Designing a minibinder for a Methanomicrobiales metal-dependent regulator

The target is a metal-dependent transcriptional regulator from Methanomicrobiales, or possibly one domain of it. Its sequence is: MQSGEEEVSPRKAEYLKYILESEGCVKTTDIAHNFGISPSTGTKAIREMAEAGLLFHTPYAGAILTEKGEHIAQFIQRRHRILALLLSHYGFTPGEACAEVKRFEHHVSRDAVNRICASLGHPMMSVCGRIKHEEGCCIESTE

The binder is a helical miniprotein of 83 residues, with this starting sequence: MKKEDAVELVSVLMKDFKKLPPGEMPSVKKTMEKLDEVKGKKLTDKDFKEIMNLQFELVKEAPPEYQSFAALMAMILVDADKQ

Predicted starting complex, target first:
Amino acid sequence: MQSGEEEVSPRKAEYLKYILESEGCVKTTDIAHNFGISPSTGTKAIREMAEAGLLFHTPYAGAILTEKGEHIAQFIQRRHRILALLLSHYGFTPGEACAEVKRFEHHVSRDAVNRICASLGHPMMSVCGRIKHEEGCCIESTE
Amino acid sequence: MKKEDAVELVSVLMKDFKKLPPGEMPSVKKTMEKLDEVKGKKLTDKDFKEIMNLQFELVKEAPPEYQSFAALMAMILVDADKQ
């Protein structure tokens, strides 16, 4: 089969987070409008994510997060909120912290996020919203 | 955060940071070598301050788009040093 691959991880991460925050389901045109891209670019991104098992794409209902897609989107949101909370401890206001972490958060590994989470005491609230922890990632810290 | 925990966290973050373009920066290479040297040993104050100084150099060398990431690692160490 074909072996074409793209490294669109940061953009796809933003799309997944947006879909999660839209109750797990969006129309294809909502992606294009929210991110200021062409409808064809939005549809291509959705198809690529569907091929990766992150979305279920229907021509009429739009894009729906799979269970796998939801878990990844929840991590992306959790990573953002944990990093923003860490920055707030260093004197950043909530708005500053959220804006600043967007510059680099996609480079931060799950291992790093989990270590930061543990060092902060497994917080349930960040300066930019609730922190929804993943099953298993915080349990190992309480042992 | 204890100094040992801060160095360990920075070590994990440096593994993420070293993957960033534009290729090898001298401060990244020196920092990774130093972190490797102290791994598994009792952390001395001399080694901790050396790692901290290497991170300050990294902040100066980092391209603008990565300066926040570099600064975060430096702040983790500075905060641990105040303890």
């Amino acid at each position: 089969m074909q072996s074409g691959e793209e490294e669109v991880s940061p953009r796809k991460a933003e799309y997944l987070k947006y879909i999660l925050e839209s109750e797990g389901c969006v129309k294809t045109t909502d992606i294009a409008h929210n991110f200021g891209i062409s409808p064809s670019t939005g549809t291509k991104a959705i198809r690529e994510m569907a091929e990766a098992g992150l979305l279920f794409h229907t021509p009429y209902a739009g894009a729906i997060l799979t269970e796998k897609g939801e878990h990844i989107a929840q991590f992306i949101q959790r990573r953002h909120r944990i990093l923003a909370l860490l920055l707030s401890h260093y004197g950043f206001t909530p708005g500053e912290a959220c804006a600043e972490v967007k510059r680099f958060e996609h480079h931060v590994s799950r291992d790093a996020v989990n270590r930061i989470c543990a060092s902060l005491g497994h917080p349930m609230m960040s300066v930019c919203g609730r922190i929804k922890h993943e099953e298993g990632c915080c349990i190992e810290s309480t042992e | 955060m204890k100094k040992e925990d801060a160095v360990e966290l920075v070590s994990v973050l440096m593994k993420d940071f070293k993957k960033l373009p534009p290729g090898e920066m001298p401060s990244v290479k020196k920092t990774m070598e130093k972190l490797d040297e102290v791994k598994g040993k009792k952390l001395t104050d001399k080694d901790f301050k050396e790692i901290m100084n290497l991170q300050f150099e990294l902040v100066k060398e980092a391209p603008p788009e990565y300066q926040s990431f570099a600064a975060l690692m430096a702040m983790i160490l500075v905060d641990a040093d105040k303890q």

The site on the target is mostly helical. It includes a hydrophobic patch around Leu86, Leu87, Tyr90 and Phe104, along with polar residues such as Glu100, Ser109 and Arg115. The binder meets it mainly with its first and fourth helices. All structures and binding effects here are computed predictions, and experiments might show something different. Each candidate makes one change to the current lead, the best design so far.

Binder Leu72, in the fourth helix, rests against the target's Leu86, Leu87, Tyr90 and Phe104. Is L72I a good idea or a bad idea for binding? A bad idea, as predicted binding drops. Isoleucine keeps only Leu87 and Phe104. It is similarly hydrophobic, so the likely trouble is its shape, which branches close to the backbone.

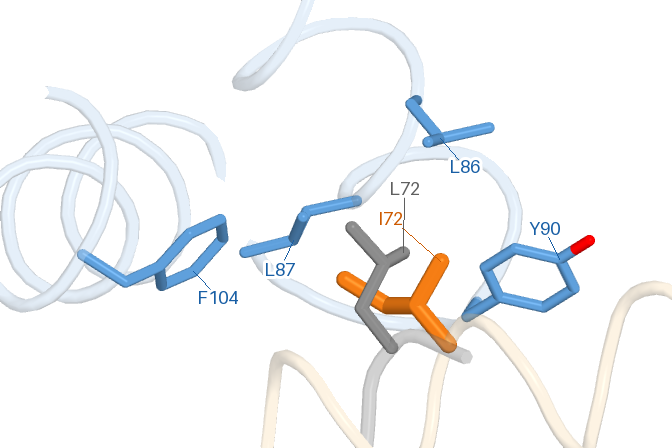
L72I with target Leu86, Leu87, Tyr90 and Phe104, the old side chain in gray, the new one in orange and target residues in blue. These views use one predicted model apiece and draw its polar contacts as dashes; the description keeps to bonds found in a majority of the models.

Binder Ser68, in the same helix, hydrogen-bonds to target Glu100 and touches target Phe104. Which way does S68E move binding? Sharply downward in the prediction, and no reliable bound arrangement emerges. A longer, negatively charged side chain is probably repelled by Glu100.

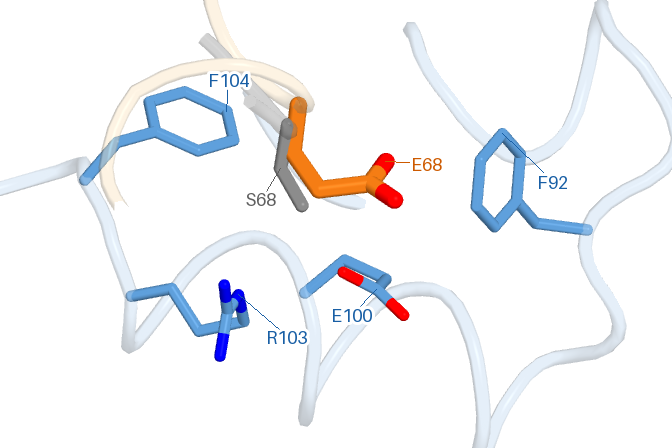
S68E with target Phe92, Glu100, Arg103 and Phe104.

Glu65, in a binder loop, just grazes target Arg103. What affinity change is expected from E65Q? None to speak of. Glutamine brushes the same arginine, suggesting that the charge matters little at this fringe. The change is not kept.

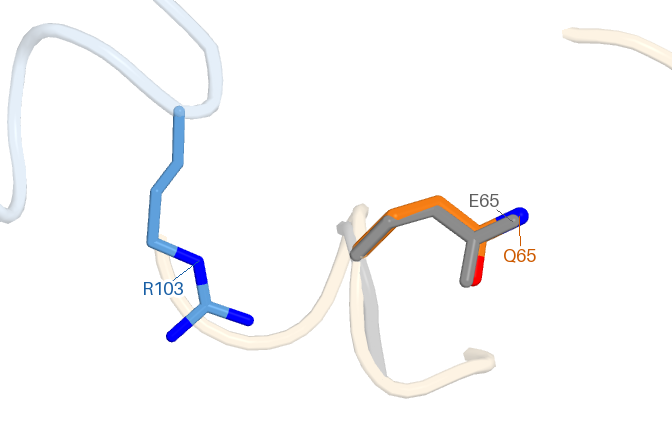
E65Q beside target Arg103.

Phe69, in the binder's fourth helix, lies against the target's Phe104, His107 and Val108. Does the F69I candidate bind less well than the current lead? Yes, it is predicted to bind less well. Isoleucine holds on to Phe104 alone. Binder Leu9 and Asp16 pick up contacts elsewhere, but these apparently cannot make up for a broad ring that bridges neighboring target residues.

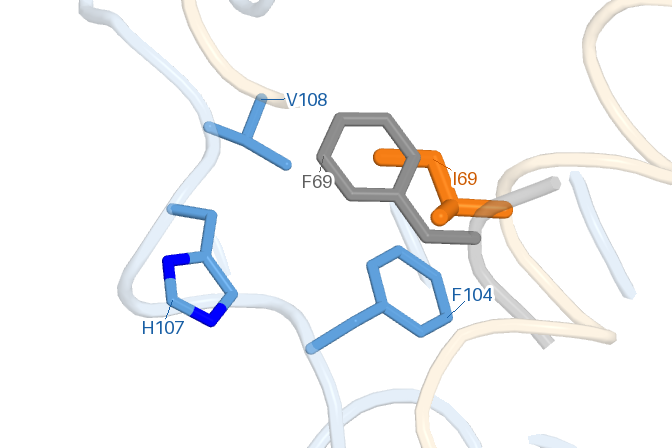
F69I with target Phe104, His107 and Val108.

Asp16, in the binder's first helix, touches target Val108 and hydrogen-bonds to both the backbone and the side chain of target Ser109. Does D16H make the binder stickier? No, it is predicted to be far less sticky, with no dependable position on the target. Histidine probably cannot reproduce the way a compact carboxylate accepts hydrogen bonds from this loop.

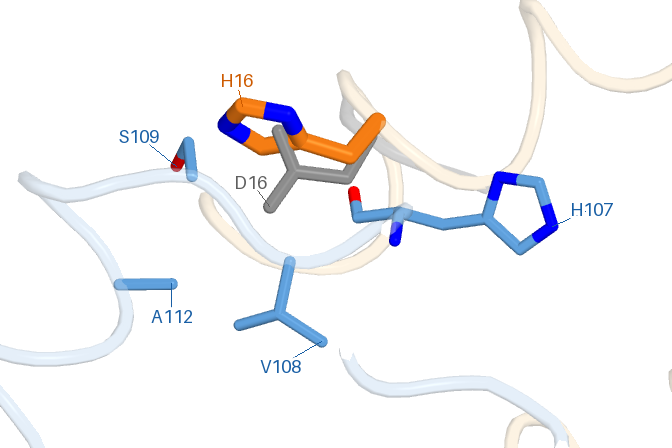
D16H laid onto the earlier design's pose, with target His107, Val108, Ser109 and Ala112.

Binder Ser68 makes its contacts with target Glu100 and Phe104 through a very small side chain. Is S68W a good or a bad idea? A bad one, since modelled binding falls. Tryptophan keeps both neighbors, still hydrogen-bonds to Glu100 and also reaches target Phe92. However, binder Leu72 and Asp79 both lose touch with target Tyr90, so the bulky ring may gain its own contacts by shifting the rest of the helix.

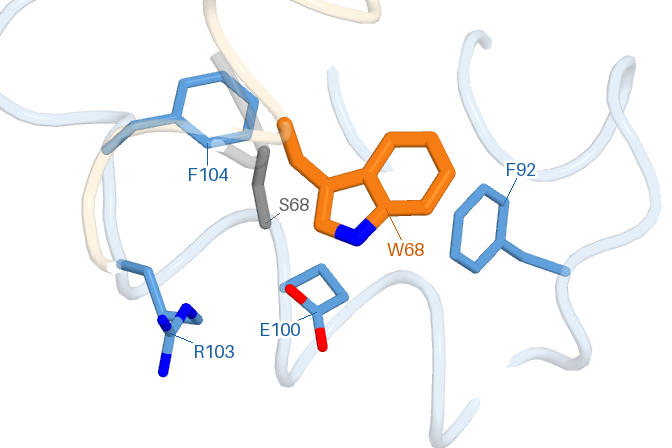
S68W with target Phe92, Glu100, Arg103 and Phe104.

Binder Asp16 sits against the target loop holding Val108 and Ser109. In which direction does D16W take binding? Steeply downward, by the prediction, and the complex cannot be modelled with confidence. The likely causes are the loss of the carboxylate's hydrogen bonds and a ring too large for the space.

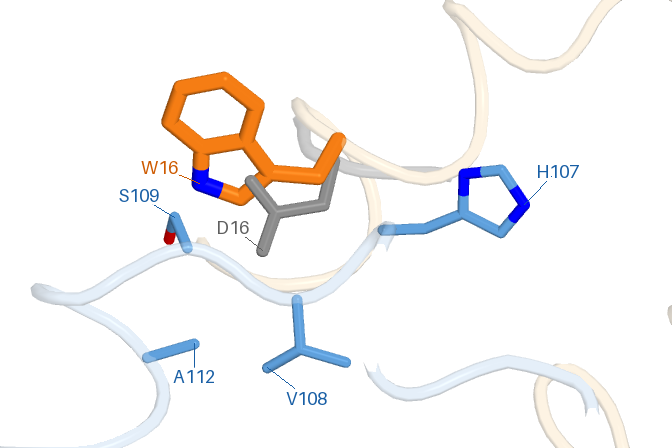
D16W laid onto the earlier design's pose, with target His107, Val108, Ser109 and Ala112.

Val12, in the binder's first helix, touches the target's Asp111, Ala112 and Arg115. What is V12L expected to do to affinity? Very little. Leucine meets the same residues. Elsewhere, binder Ser68 gains a hydrogen bond to target Arg103 and binder Glu8 loses its packing against target Arg115, among other shifts. There seems to be room for a larger side chain but no reward, and valine stays.

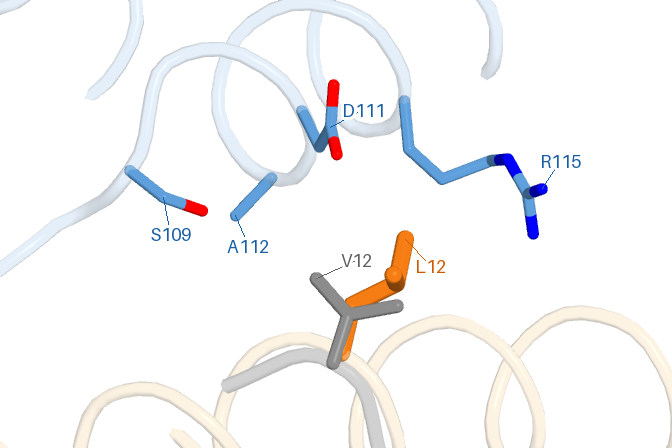
V12L with target Ser109, Asp111, Ala112 and Arg115.

S68A removes the hydroxyl from binder Ser68, the hydrogen-bond partner of target Glu100. Does this candidate bind less well than the current lead? Yes, its computed binding is weaker. Alanine still touches target Glu100 and Phe104, but the hydrogen bond is gone, which suggests that the hydroxyl is useful. Binder Glu8 also loses packing against target Arg115.

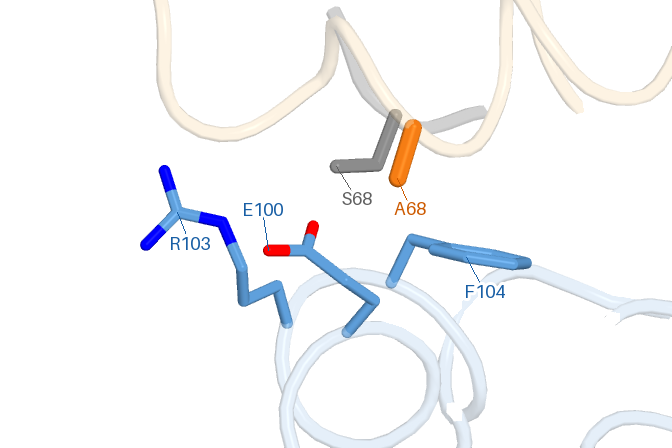
S68A with target Glu100, Arg103 and Phe104.

Asp79, late in the binder's fourth helix, leans on target Tyr90. Does D79H make the binder stickier? Yes, it is predicted to be stickier, and this candidate becomes the current lead. Histidine also leans on Tyr90, and its ring may suit an aromatic neighbor better than a carboxylate does. The contacts alone do not explain the gain, since binder Ser68 loses target Phe104 and binder Leu72 loses target Leu86 and Tyr90.

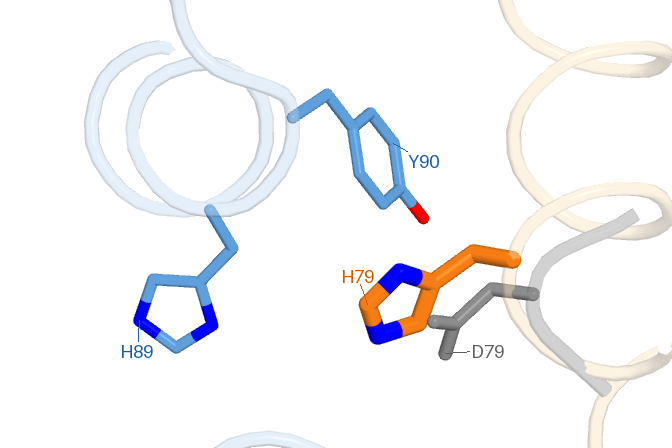
D79H with target His89 and Tyr90.

Glu8, in the binder's first helix, forms a salt bridge with target Arg115. Is E8W a good idea or a bad one? A bad one, with a large predicted drop in binding. Tryptophan only skims target Arg115 and Ser119, while binder Val12 and Leu13 lose target Asp111 and Ala112, respectively. Trading the charge pair for bulk appears to loosen this stretch of helix.

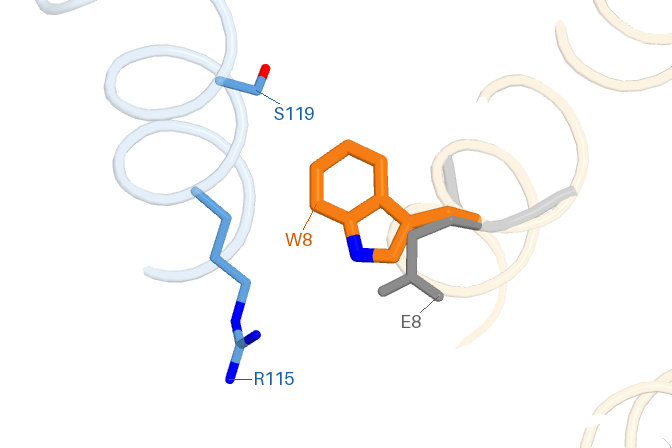
E8W with target Arg115 and Ser119, the old binder laid onto the new pose.

In the current lead, binder Asp16 still hydrogen-bonds to the backbone and side chain of target Ser109. Which way does binding go with D16T? Far downward in the prediction, leaving no trustworthy placement on the target. Threonine is small and polar, so bulk alone is unlikely to explain the losses at this position. The loop seems to need aspartate's charge and geometry.

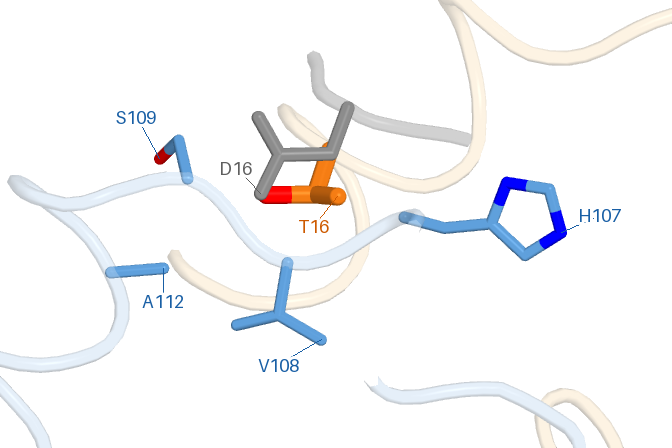
D16T with target His107, Val108, Ser109 and Ala112.

Binder Leu72 now rests only on target Phe104. What affinity change is expected from L72F? An increase, and this candidate, which also carries His79, becomes the current lead. Phenylalanine reaches the target's Leu83, Leu86, Leu87 and Phe104, and binder Ser68 regains its contact with Phe104. The larger ring probably fills this hydrophobic patch more fully than leucine or isoleucine can.

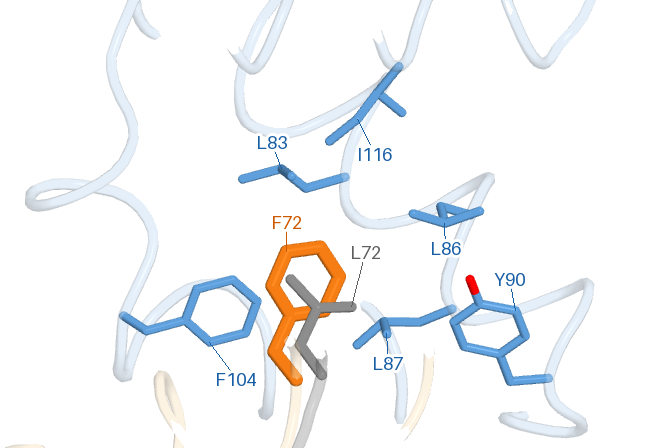
L72F with target Leu83, Leu86, Leu87, Tyr90, Phe104 and Ile116.

Binder Glu8 lies along target Arg115 and pairs with its charge. Does E8Y bind less well than the current lead? Yes, less well as modelled. Tyrosine touches Arg115 and hydrogen-bonds to it, but the salt bridge is gone, and binder Val12 loses target Asp111. A neutral hydrogen bond seems only a partial substitute for the charge pair.

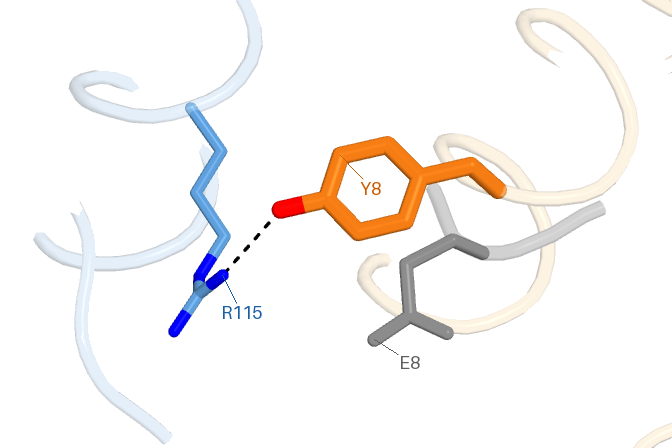
E8Y beside target Arg115.

Binder Phe69 still spans the target's Phe104, His107 and Val108. Does F69H make for a stickier binder? No, the prediction is for a much less sticky one, without a convincing bound structure. Histidine offers a ring, but a smaller and more polar one. Together with the isoleucine result, this suggests that the position needs both breadth and hydrophobicity.

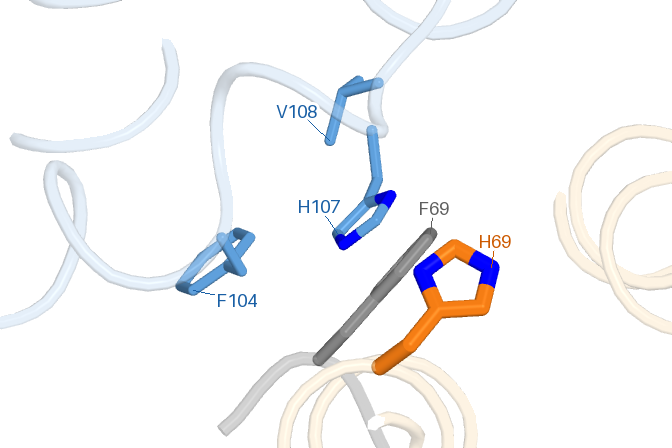
F69H with target Phe104, His107 and Val108.

Glu57, in the binder's third helix, makes no lasting contact with the target. Is E57D a good or a bad idea? Neither, really, as predicted binding holds steady. Aspartate keeps the charge and likewise stays clear of the target, which probably explains the result. The current lead is unchanged.

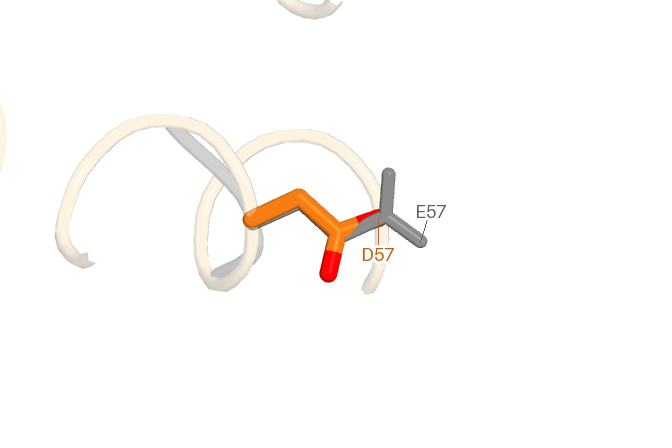
E57D, with no target residue close enough to be drawn.

Asp5, early in the binder's first helix, also lacks a consistent target partner. Does D5T move binding up or down? The prediction shows no real movement. Threonine brushes target Ser119, apparently too lightly to matter, and the change is not carried forward.

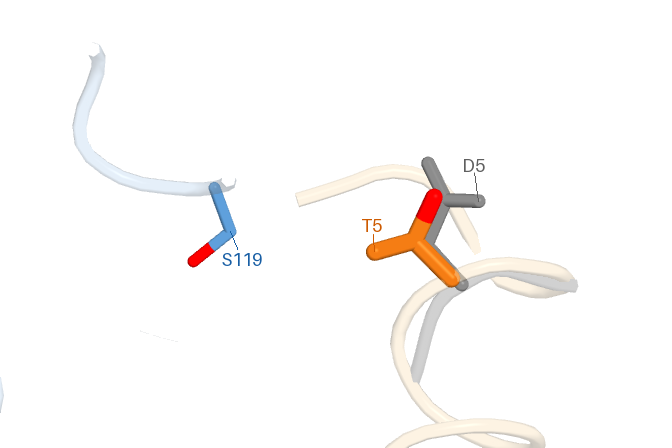
D5T beside target Ser119.

Binder Phe72 nestles among the target's Leu83, Leu86, Leu87 and Phe104. What is the expected effect of F72Q on affinity? A large decrease, and the binder can no longer be placed reliably. Glutamine brings a polar amide to hydrophobic surroundings, where it would probably give up water without finding good hydrogen-bond partners.

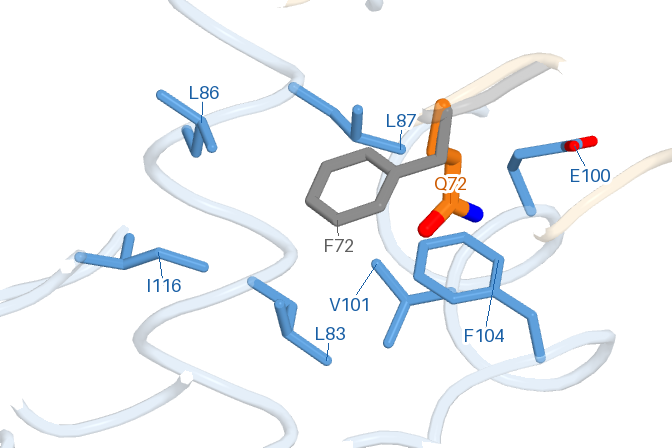
F72Q laid onto the earlier design's pose, with target residues including Leu83, Leu86, Leu87 and Phe104.

Leu9, in the binder's first helix, touches target Ile116. Does L9I bind less well than the current lead? No, it is predicted to bind about as well. Isoleucine keeps Ile116 and adds target Arg115, while binder Leu13 reaches target Val108 and binder Ile76 reaches target Leu86. The added contacts bring no clear benefit, so leucine stays.

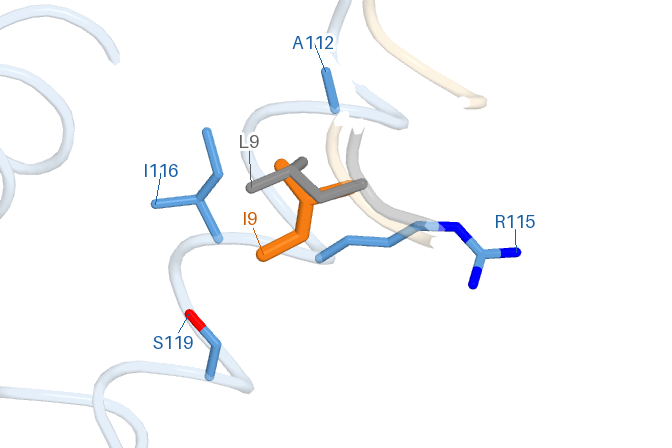
L9I with target Ala112, Arg115, Ile116 and Ser119.

The best design overall carries D79H and L72F. It is predicted to bind far better than the starting design, and its interface is modelled with confidence. Its sequence is: MKKEDAVELVSVLMKDFKKLPPGEMPSVKKTMEKLDEVKGKKLTDKDFKEIMNLQFELVKEAPPEYQSFAAFMAMILVHADKQ

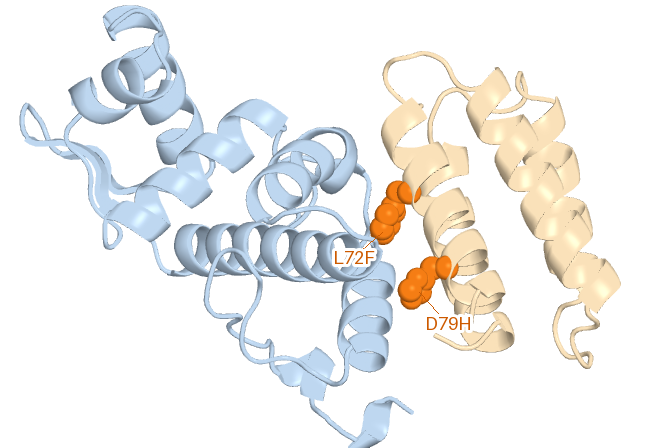
The whole final complex, with the target in pale blue, the binder in pale orange and the changed side chains, Phe72 and His79, as orange spheres.

So what does this target want from a binder? Along the binder's fourth helix, the predictions favor large hydrophobic rings: Phe72 against the target's Leu83, Leu86, Leu87 and Phe104, and Phe69 across the target's Phe104, His107 and Val108. They prefer histidine to aspartate at binder position 79, which joins binder Met75 and Ile76 around target Tyr90. At binder position 68 they favor serine, which is small and can hydrogen-bond to target Glu100 and, in the final design, target Arg103.

Along the first helix, the predictions favor two acidic anchors on the binder, Asp16 for target Ser109 and Glu8 for target Arg115. Between them, binder positions 9 and 12 tolerate the similar aliphatic side chains tried, while mild changes at positions 5, 57 and 65 make little computed difference. The predictions argue against replacing either anchor, putting polar or smaller branched side chains at 69 or 72, and giving position 68 a negative charge, great bulk or no means of hydrogen bonding.